# Side-chain edits in an antibody Fv against a Gluconacetobacter DUF2478 protein

The binder covered a helical face of the target, a DUF2478 domain-containing protein from Gluconacetobacter, along with adjoining strands and a loop. All structures and effects on binding were computed, not measured.

Target: MTVSAIRQPDLPIATLLQDDRVDLPAVLTDTVAALRTRGLCVGGVVQYWGGPLPNGRREMFVADLVSNEQIRLDTPGGDDPTVCSLDISAFGRVSTVLRDHIAQAPDILMINRFGLREAEGHGLRAEIAEAIMEGIPVLIVVPARFFSAWESFLGGAAHVVAPSTQAILRWSDAVRGASPVISMPVDPRHGYGTSISA

Starting Fv: VH: QVQLVQSGAEVKKPGASVKVSCKASGYDFTSYGMHWVRQAPGQGLEWMGWINRSGSITNYAQKFQGRVTMTRDTSISTAYMELSRLRSDDTAVYYCARGASDLPPFFFDELDYWGQGTLVTVSS VL: DIQMTQSPSSLSASVGDRVTITCRASQSIYKNLNWYQQKPGKAPKLLIYAASSLQSGVPSRFSGSGSGTDFTLTISSLQPEDFATYYCQQSQNIRYTFGQGTKVEIK

Structure prediction before any mutation:
């Protein structure tokens, strides 16, 4: 169990479990719009699917939330629909995007997923760790089969958030309200007193 | 064959409200947001705001905060813009324009189809 | 809000001329810039999106370039139907803004 409500969350990290019954790209698109309408700086990348491929899979992309540049993540695996080759140079581009956004100190950073490459000790682990060390609130998508590896990477229990814009906005309000800032926004309901964890 | 057909011209007095409609056809209305842009006589284009595909999120230009309301009714594929407490400098042609699609998610994108415009004249 | 400044505000040109219109953003908008054409009494028409991508049905004499803060719309050989007002518009953030427009007139 995570710390009581007065210590939630210990790390400002929200985990969205991947659920194919939910149109997660649509949820995240609406969530970005909602956060930005509130005046927040949103960085990171969101994964989405493109058109169909001859092998029965779909093109796989991430969108850079700051530049709106699209990065294709896959190389189609011939005629075999069970083969999905990830483009290693695309991961390098995503890594660069995330490092640039972390340097801008966004209010929230979205990371497309903690997947096989991260579970194996590679991929975007360094960027995820850097965002956490900088205290940047992170929203990340985790496939269920990698959830144990994800909690091992965190060194503790993950804070799972329901895959809805409303739930993500509630999480965002909570983690931002935990930060004590003397020069706060004009919204006086931003309360520091909800955070008593170190 | 994407079409956006707006309601007819209106003449209003200062202090009144106006509600302009924009009926969409030829595409999946629920997959796109809608923007509103106005143009005063002899002037340039001025973005007023946006409503997302479901109608759950709106964002208005600061100038119109508190005076504009954007809504949509998906059952009749129609978007609406209501501007209250009208002033003479609100005299303009008001356009609806289609925004981001269900193609690769862009959070903000080009305005690819526009309505024909609705002239709103505010005079005493 | 991101300010968009177009230059020139108007120009006169002859059929066949190469016409260049510039647009400057007050901060980086990467490639999130669109160009529109508007003729009197008509709604604007999208020409270029993502700084350089030509909208379907737009003649190839139109092209766009630039990234960051400085952008250019070029008409390589001006035609009679190109006399209009041209607007740039940023789509970097949710609060879109337009340039003030550039009127292209026949000499």
């Amino acid at each position: 169990m995570t710390v009581s409500a007065i210590r939630q969350p210990d790390l400002p990290i929200a985990t969205l479990l991947q659920d194919d019954r939910v149109d997660l790209p649509a949820v995240l698109t609406d969530t970005v719009a909602a956060l930005r309408t509130r005046g927040l700086c949103v960085g990171g990348v969101v994964q989405y699917w493109g058109g169909p491929l001859p092998n029965g899979r779909r093109e796989m992309f991430v969108a850079d939330l700051v530049s709106n540049e699209q990065i294709r993540l896959d190389t189609p695996g011939g005629d075999d629909p069970t083969v999905c080759s990830l483009d290693i140079s695309a991961f390098g581009r995503v890594s660069t995007v995330l490092r640039d956004h972390i340097a801008q100190a966004p209010d929230i950073l979205m990371i497309n997923r903690f997947g096989l490459r991260e579970a194996e000790g590679h991929g975007l682990r360094a960027e995820i760790a850097e965002a956490i060390m900088e205290g940047i609130p992170v929203l990340i998508v985790v496939p269920a089969r990698f959830f144990s590896a994800w909690e091992s990477f965190l060194g503790g229990a993950a804070h799972v958030v329901a895959p809805s814009t409303q739930a993500i906005l509630r999480w965002s309000d909570a983690v931002r309200g935990a930060s004590p800032v003397i020069s706060m926004p004009v919204d006086p309901r931003h309360g520091y007193g909800t955070s008593i964890s170190a | 064959q994407v079409q956006l057909v707006q309601s007819g011209a209106e003449v209003k007095k200062p202090g009144a409200s106006v509600k302009v409609s924009c009926k969409a056809s030829g595409y999946d209305f629920t997959s796109y947001g809608m923007h509103w842009v106005r143009q005063a006589p002899g002037q340039g284009l001025e973005w007023m705001g946006w409503i997302n595909r479901s109608g759950s999120i709106t964002n208005y230009a600061q100038k119109f905060q508190g005076r504009v309301t954007m809504t949509r009714d998906t059952s009749i594929s129609t978007a609406y813009m209501e501007l209250s407490r009208l002033r003479s400098d609100d005299t303009a042609v008001y356009y609806c324009a289609r925004g981001a699609s269900d193609l690769p998610p862009f959070f903000f994108d080009e305005l690819d189809y526009w309505g024909q415009g609705t002239l709103v004249t505010v005079s005493s | 809000d991101i300010q968009m400044t177009q230059s020139p505000s108007s120009l006169s040109a002859s059929v066949g001329d190469r016409v260049t219109i510039t647009c400057r953003a007050s901060q980086s908008i990467y490639k999130n810039l669109n160009w529109y054409q508007q003729k009197p009494g008509k709604a604007p028409k999208l020409l270029i999106y993502a700084a350089s991508s030509l909208q379907s049905g737009v003649p190839s004499r139109f092209s766009g370039s630039g990234s960051g803060t400085d952008f250019t719309l070029t008409i390589s050989s001006l035609q009679p139907e190109d006399f209009a007002t041209y607007y740039c518009q940023q789509s970097q953030n949710i609060r879109y803004t337009f340039g003030q427009g550039t009127k292209v007139e026949i000499k």

Numbering runs sequentially along each chain, not by an antibody scheme. Binder residues are marked heavy-chain or light-chain; all others belong to the target. Each mutant was made from the running best, initially the starting Fv, and compared with it.

## 1. Light-chain positions 30 and 32

Light-chain p.Tyr30Asp and p.Asn32Gln changed CDR-L1, where the tyrosine lay against Val66 and Ser67 and the asparagine hydrogen-bonded to Asn68 and the Ser67 backbone. Much weaker binding was computed. The mutant had no reliable placement; lost ring contact or a longer amide could have been responsible.

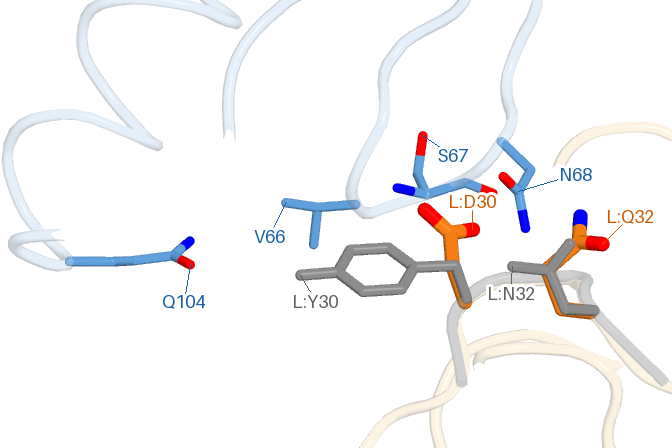
Light-chain p.Tyr30Asp and p.Asn32Gln are overlaid on the earlier pose near Val66, Ser67 and Asn68, with old side chains gray, new ones orange and target residues blue. The close-ups each come from a single predicted structure, whose polar contacts are dashed; only those that persist from model to model count as bonds in the text.

## 2. Heavy-chain position 107

Heavy-chain p.Phe107Val replaced a CDR-H3 ring that touched Thr29, Val32, Val46 and Leu65. The predicted grip loosened greatly. No dependable pose emerged, and valine may have been too small for this largely nonpolar patch.

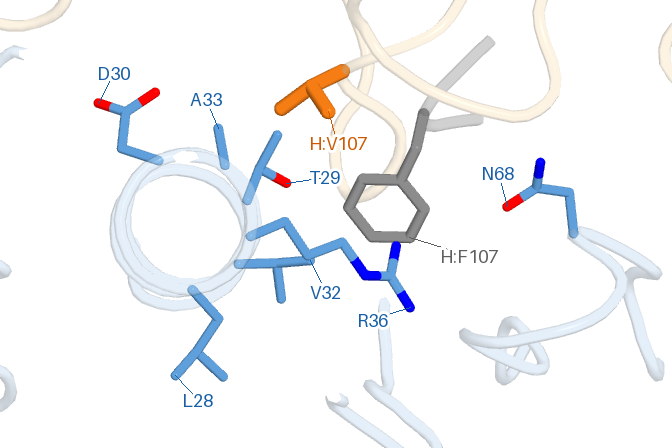
Heavy-chain p.Phe107Val is shown near Thr29, Val32 and Ala33.

## 3. Light-chain position 92

Light-chain p.Gln92Phe replaced a CDR-L3 amide hydrogen-bonded to the Val66 backbone. The predicted binding outlook was strongly negative. The new contacts were uncertain, but a phenyl ring cannot supply that bond, which plausibly explained the loss.

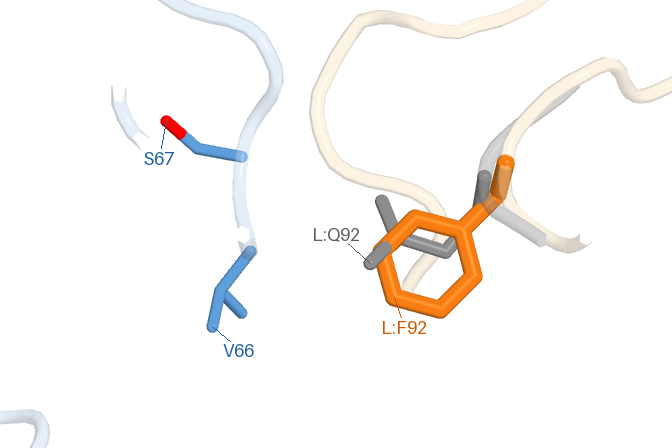
Light-chain p.Gln92Phe is shown beside Val66 and Ser67.

## 4. Light-chain position 32

Light-chain p.Asn32Leu removed the amide bonded to Ser67 and Asn68. Relative to the running best, it was predicted to strongly disfavor complex formation. The pose was unresolved. Leucine is similar in size but nonpolar, suggesting that the hydrogen bonds mattered.

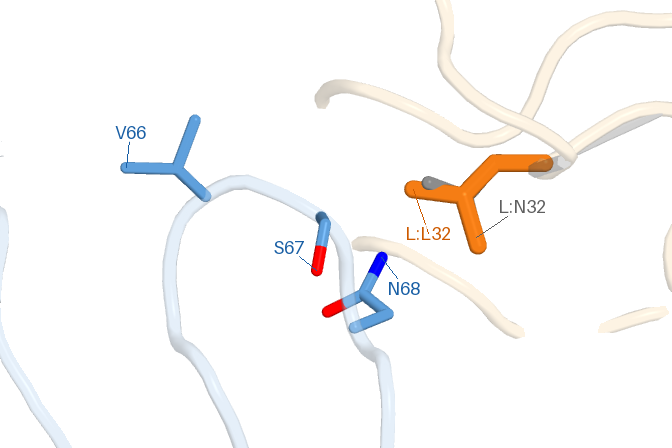
Light-chain p.Asn32Leu is overlaid on the earlier pose beside Val66, Ser67 and Asn68.

## 5. Heavy-chain position 108

Heavy-chain p.Phe108Asp put an acid in place of a CDR-H3 ring resting on Arg36. Computed binding was about the same, and the edit was not kept. The aspartate touched Asn68, while heavy-chain Pro105 gained Ala63; these contacts may have offset the lost one.

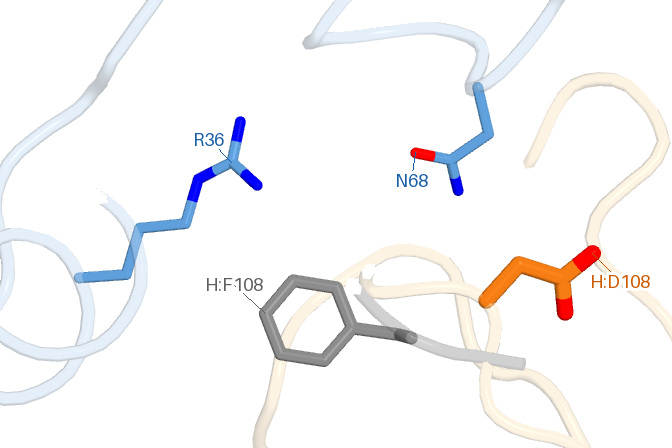
Heavy-chain p.Phe108Asp is shown with Arg36 and Asn68.

## 6. Heavy-chain position 106

Heavy-chain p.Phe106Leu altered a CDR-H3 residue with no consistent target contact. The modelled grip became much looser. No trustworthy pose was found, and the contacts did not explain why; the ring may have supported the loop's shape.

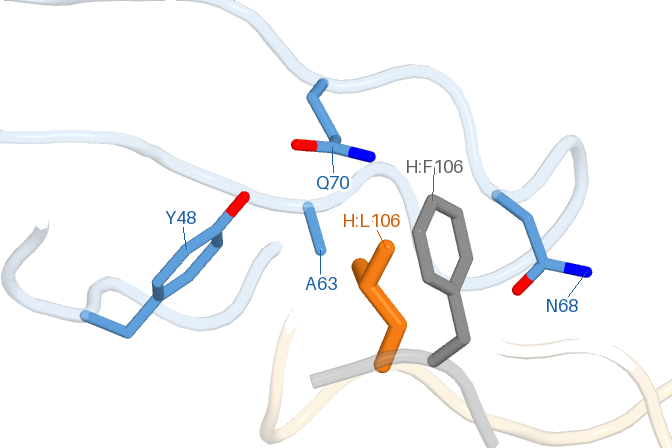
Heavy-chain p.Phe106Leu is shown near Tyr48, Ala63, Asn68 and Gln70.

## 7. Heavy-chain position 107

Heavy-chain p.Phe107Tyr added a hydroxyl to the ring contacting Thr29, Val32, Val46 and Leu65. The predicted outlook for binding was negative. The placement was uncertain, but a polar tip may have fitted poorly among these mostly nonpolar neighbors.

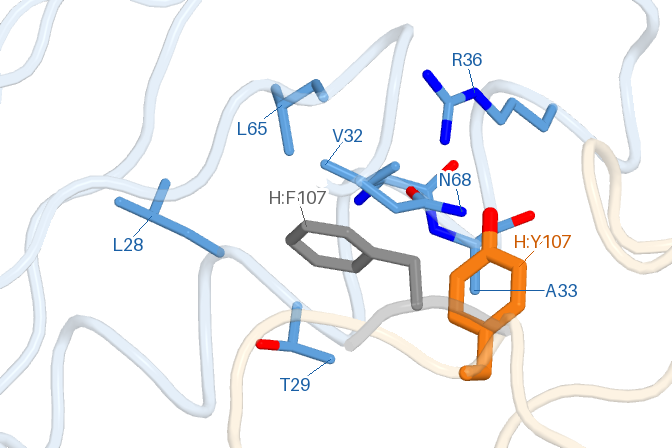
Heavy-chain p.Phe107Tyr is shown near Thr29, Val32 and Leu65.

## 8. Heavy-chain position 104 and light-chain position 32

Heavy-chain p.Pro104Arg replaced a CDR-H3 proline touching Tyr48, and light-chain p.Asn32Glu replaced the amide bonded to Ser67 and Asn68. In the prediction, the pair strongly disfavored the complex. No reliable pose remained. Either a more flexible loop or the loss of a hydrogen-bond donor could have contributed.

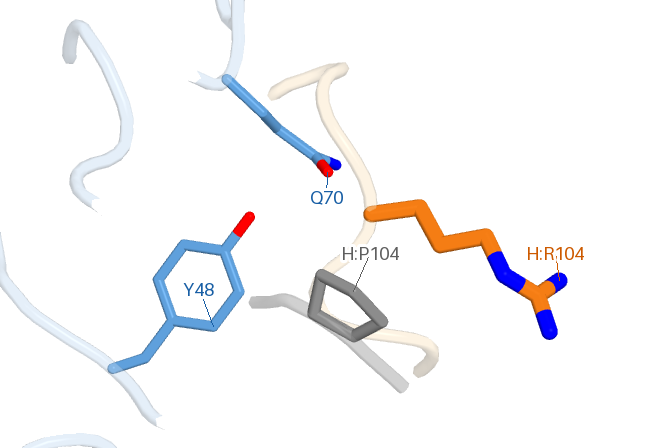
Heavy-chain p.Pro104Arg is overlaid on the earlier pose near Tyr48 and Gln70.

## 9. Heavy-chain position 52 and light-chain position 91

Heavy-chain p.Asn52Arg and light-chain p.Ser91Leu enlarged residues that grazed Asp30 and Asn68, respectively. Computed binding was far weaker. The mutant could not be placed with confidence. Although arginine could in principle pair with Asp30, either larger side chain may have crowded the interface.

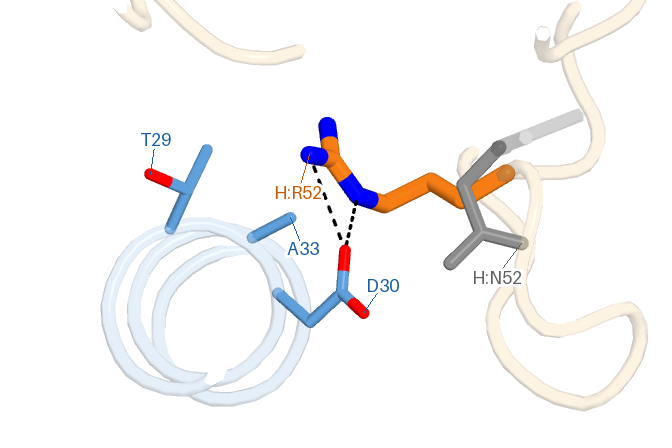
Heavy-chain p.Asn52Arg is shown near Thr29, Asp30 and Ala33.

## 10. Heavy-chain position 107 and light-chain position 94

Heavy-chain p.Phe107Ile replaced the ring on the patch around Val32, and light-chain p.Ile94Val shortened a CDR-L3 residue that brushed Ala33 and Thr37. The predicted grip tightened, and this mutant became the running best.

The new isoleucine touched Val32 and the valine Arg36. Heavy-chain Asn52 gained a hydrogen bond to Asp30, and heavy-chain Pro105 moved from Tyr48 to Thr29 and Leu65. Heavy-chain Arg53 lost its Asp30 salt bridge, and heavy-chain Ile57 left Ala34. The binder apparently resettled, with isoleucine perhaps supplying nonpolar bulk that valine had lacked at heavy-chain position 107. Neither edit could be credited alone.

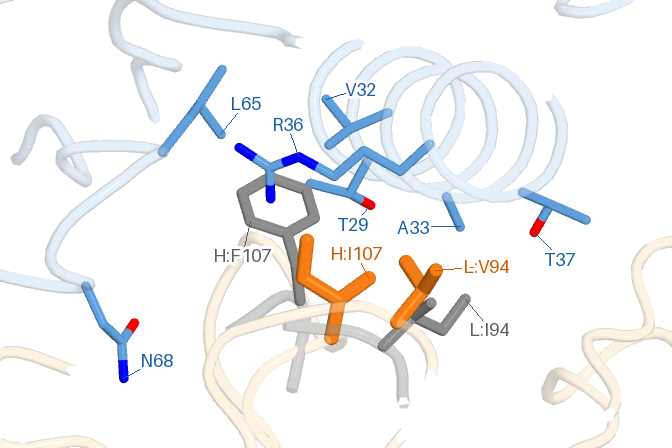
Heavy-chain p.Phe107Ile and light-chain p.Ile94Val are shown with Val32, Ala33, Arg36 and Thr37.

## 11. Heavy-chain position 106

Heavy-chain p.Phe106Tyr added a hydroxyl to a ring that now rested on Thr29. The computed binding outlook was positive, and the edit was carried forward. Tyrosine kept that contact, and heavy-chain Leu103 gained Gln70. Retaining the ring while adding a polar tip may have suited the partly polar helix surface.

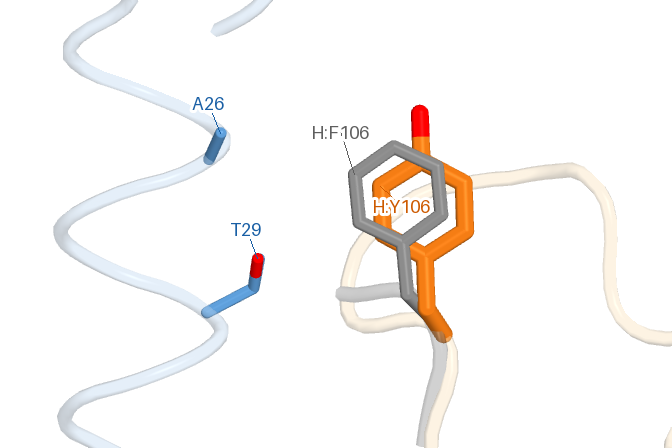
Heavy-chain p.Phe106Tyr is shown beside Ala26 and Thr29.

## 12. Heavy-chain positions 106 and 108

Heavy-chain p.Tyr106Asp and p.Phe108Ile removed two rings, the first on Thr29 and the second now against Leu65, Val66 and Asn68. Relative to the running best, complex formation was predicted to be much less favorable. No credible pose emerged. Lost ring contacts or an acid near Asp30 could have contributed.

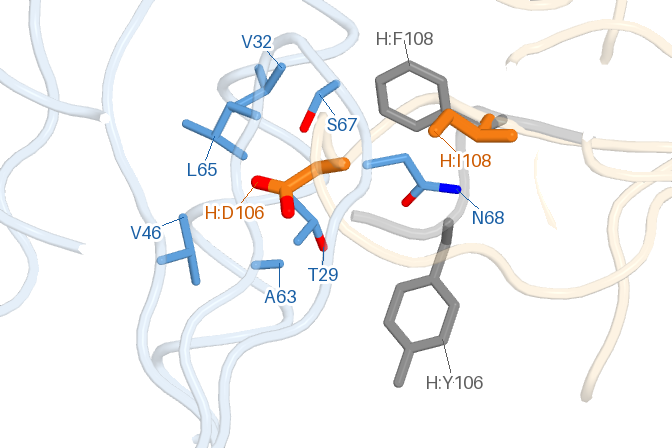
Heavy-chain p.Tyr106Asp and p.Phe108Ile are overlaid on the earlier pose near Thr29, Leu65 and Asn68.

## 13. Heavy-chain position 58 and light-chain position 30

Heavy-chain p.Thr58Ile changed a CDR-H2 residue skimming Thr37, and light-chain p.Tyr30Trp enlarged the ring against Val66 and Ser67. The calculation gave much weaker binding. The pose was uncertain; tryptophan may have fitted the target loop poorly, but the edits were not separated.

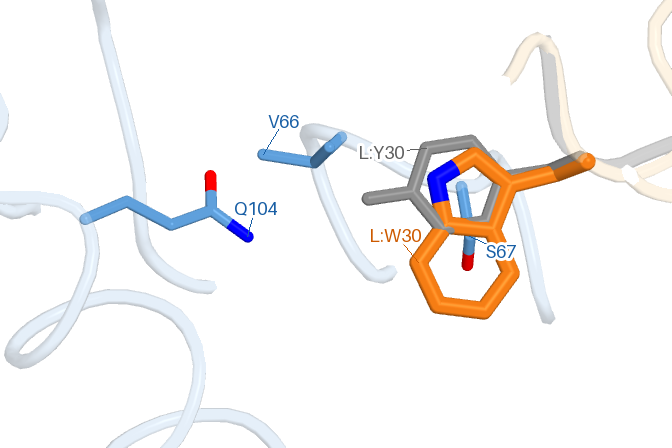
Light-chain p.Tyr30Trp is overlaid on the earlier pose beside Val66 and Ser67.

## 14. Heavy-chain position 108

Heavy-chain p.Phe108Ile alone replaced the ring touching Leu65, Val66 and Asn68. The predicted grip loosened sharply. No dependable pose was found, so this edit could have sufficed for the loss in mutant 12. Because aspartate had been tolerated earlier, isoleucine's branched shape or the ring's changed surroundings may have mattered.

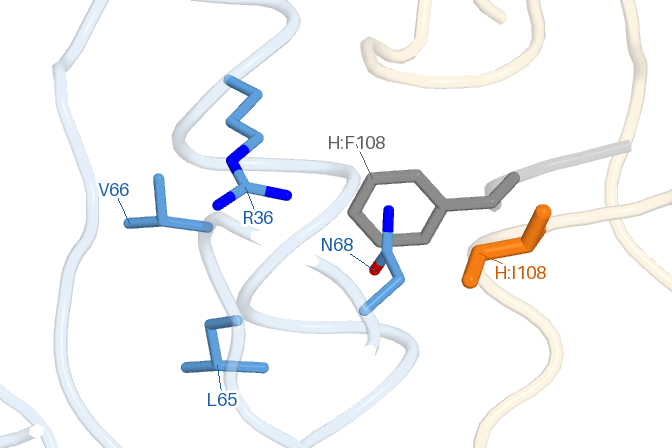
Heavy-chain p.Phe108Ile is shown near Arg36, Leu65, Val66 and Asn68.

## 15. Heavy-chain position 104 and light-chain position 32

Heavy-chain p.Pro104Trp replaced a proline that touched Tyr48 and hydrogen-bonded through its backbone to Gln70; light-chain p.Asn32Ser shortened the residue bonded to the Ser67 backbone. The modelled binding outlook was strongly negative. The contacts were unresolved. Tryptophan may have distorted CDR-H3, or serine may have fallen short of its partner.

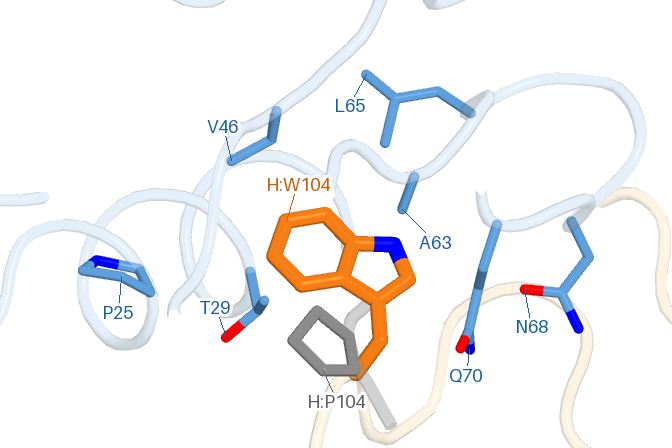
Heavy-chain p.Pro104Trp is shown near Pro25, Thr29 and Gln70.

## 16. Light-chain position 93

Light-chain p.Asn93Asp added a charge at a CDR-L3 position without lasting target contact. It was predicted to favor complex formation and was kept.

The aspartate made no steady contact either. Heavy-chain Arg53 gained a salt bridge to Asp23, heavy-chain Pro104 reached Pro25, and heavy-chain Pro105 reached Ala63. Heavy-chain Ile57 left Ala33, and the Gln70 contacts of heavy-chain Leu103 and Pro104 disappeared. The effect appeared indirect, and the contacts did not reveal its cause.

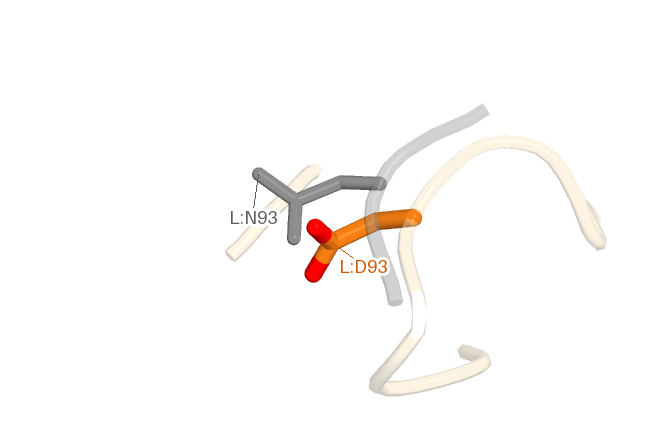
Light-chain p.Asn93Asp is shown, with no target residue close enough to draw.

## The final design and the target's preferences

Mutant 16 was the best overall, carrying heavy-chain p.Phe106Tyr and p.Phe107Ile and light-chain p.Asn93Asp and p.Ile94Val. Its interface was modelled with confidence, and its predicted binding was far better than at the start.

Final Fv: VH: QVQLVQSGAEVKKPGASVKVSCKASGYDFTSYGMHWVRQAPGQGLEWMGWINRSGSITNYAQKFQGRVTMTRDTSISTAYMELSRLRSDDTAVYYCARGASDLPPYIFDELDYWGQGTLVTVSS VL: DIQMTQSPSSLSASVGDRVTITCRASQSIYKNLNWYQQKPGKAPKLLIYAASSLQSGVPSRFSGSGSGTDFTLTISSLQPEDFATYYCQQSQDVRYTFGQGTKVEIK

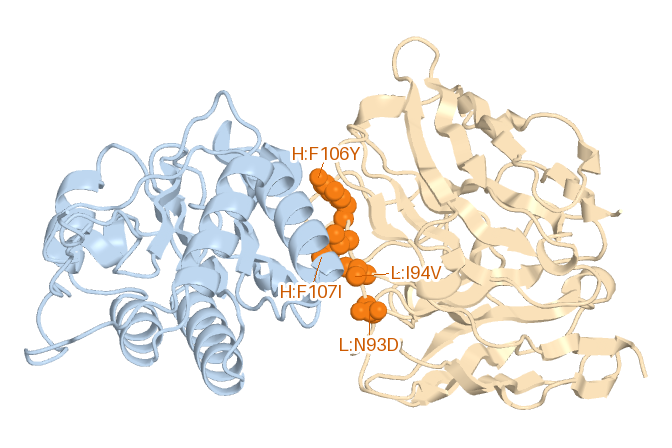
The final complex shows the target in pale blue, the binder in pale orange and the changed side chains as orange spheres.

Along the helical face, the predictions favored an aromatic residue at heavy-chain position 106, preferably tyrosine, which finally lay on Thr29 and hydrogen-bonded to Asp30 and the Ala26 backbone. Nonpolar heavy-chain Ile107 against Val32 and Ala33 was favored jointly with light-chain Val94 against Arg36. Heavy-chain Asn52, Arg53 and Asn59 supplied polar partners for Asp30, Asp23 and Thr37, though none was edited alone.

Around Leu65 to Asn68, the predictions favored keeping the rings of heavy-chain Phe108 and light-chain Tyr30 and the hydrogen-bonding amides of light-chain Asn32 and Gln92. An acid at light-chain position 93 helped without steady contact.

They disfavored nonpolar replacements for those amides and, in the heavy chain, leucine at 106, valine or tyrosine at 107, and isoleucine at 108. Bulky replacements for heavy-chain Pro104 or Asn52 also looked best avoided, although that evidence came only from paired edits.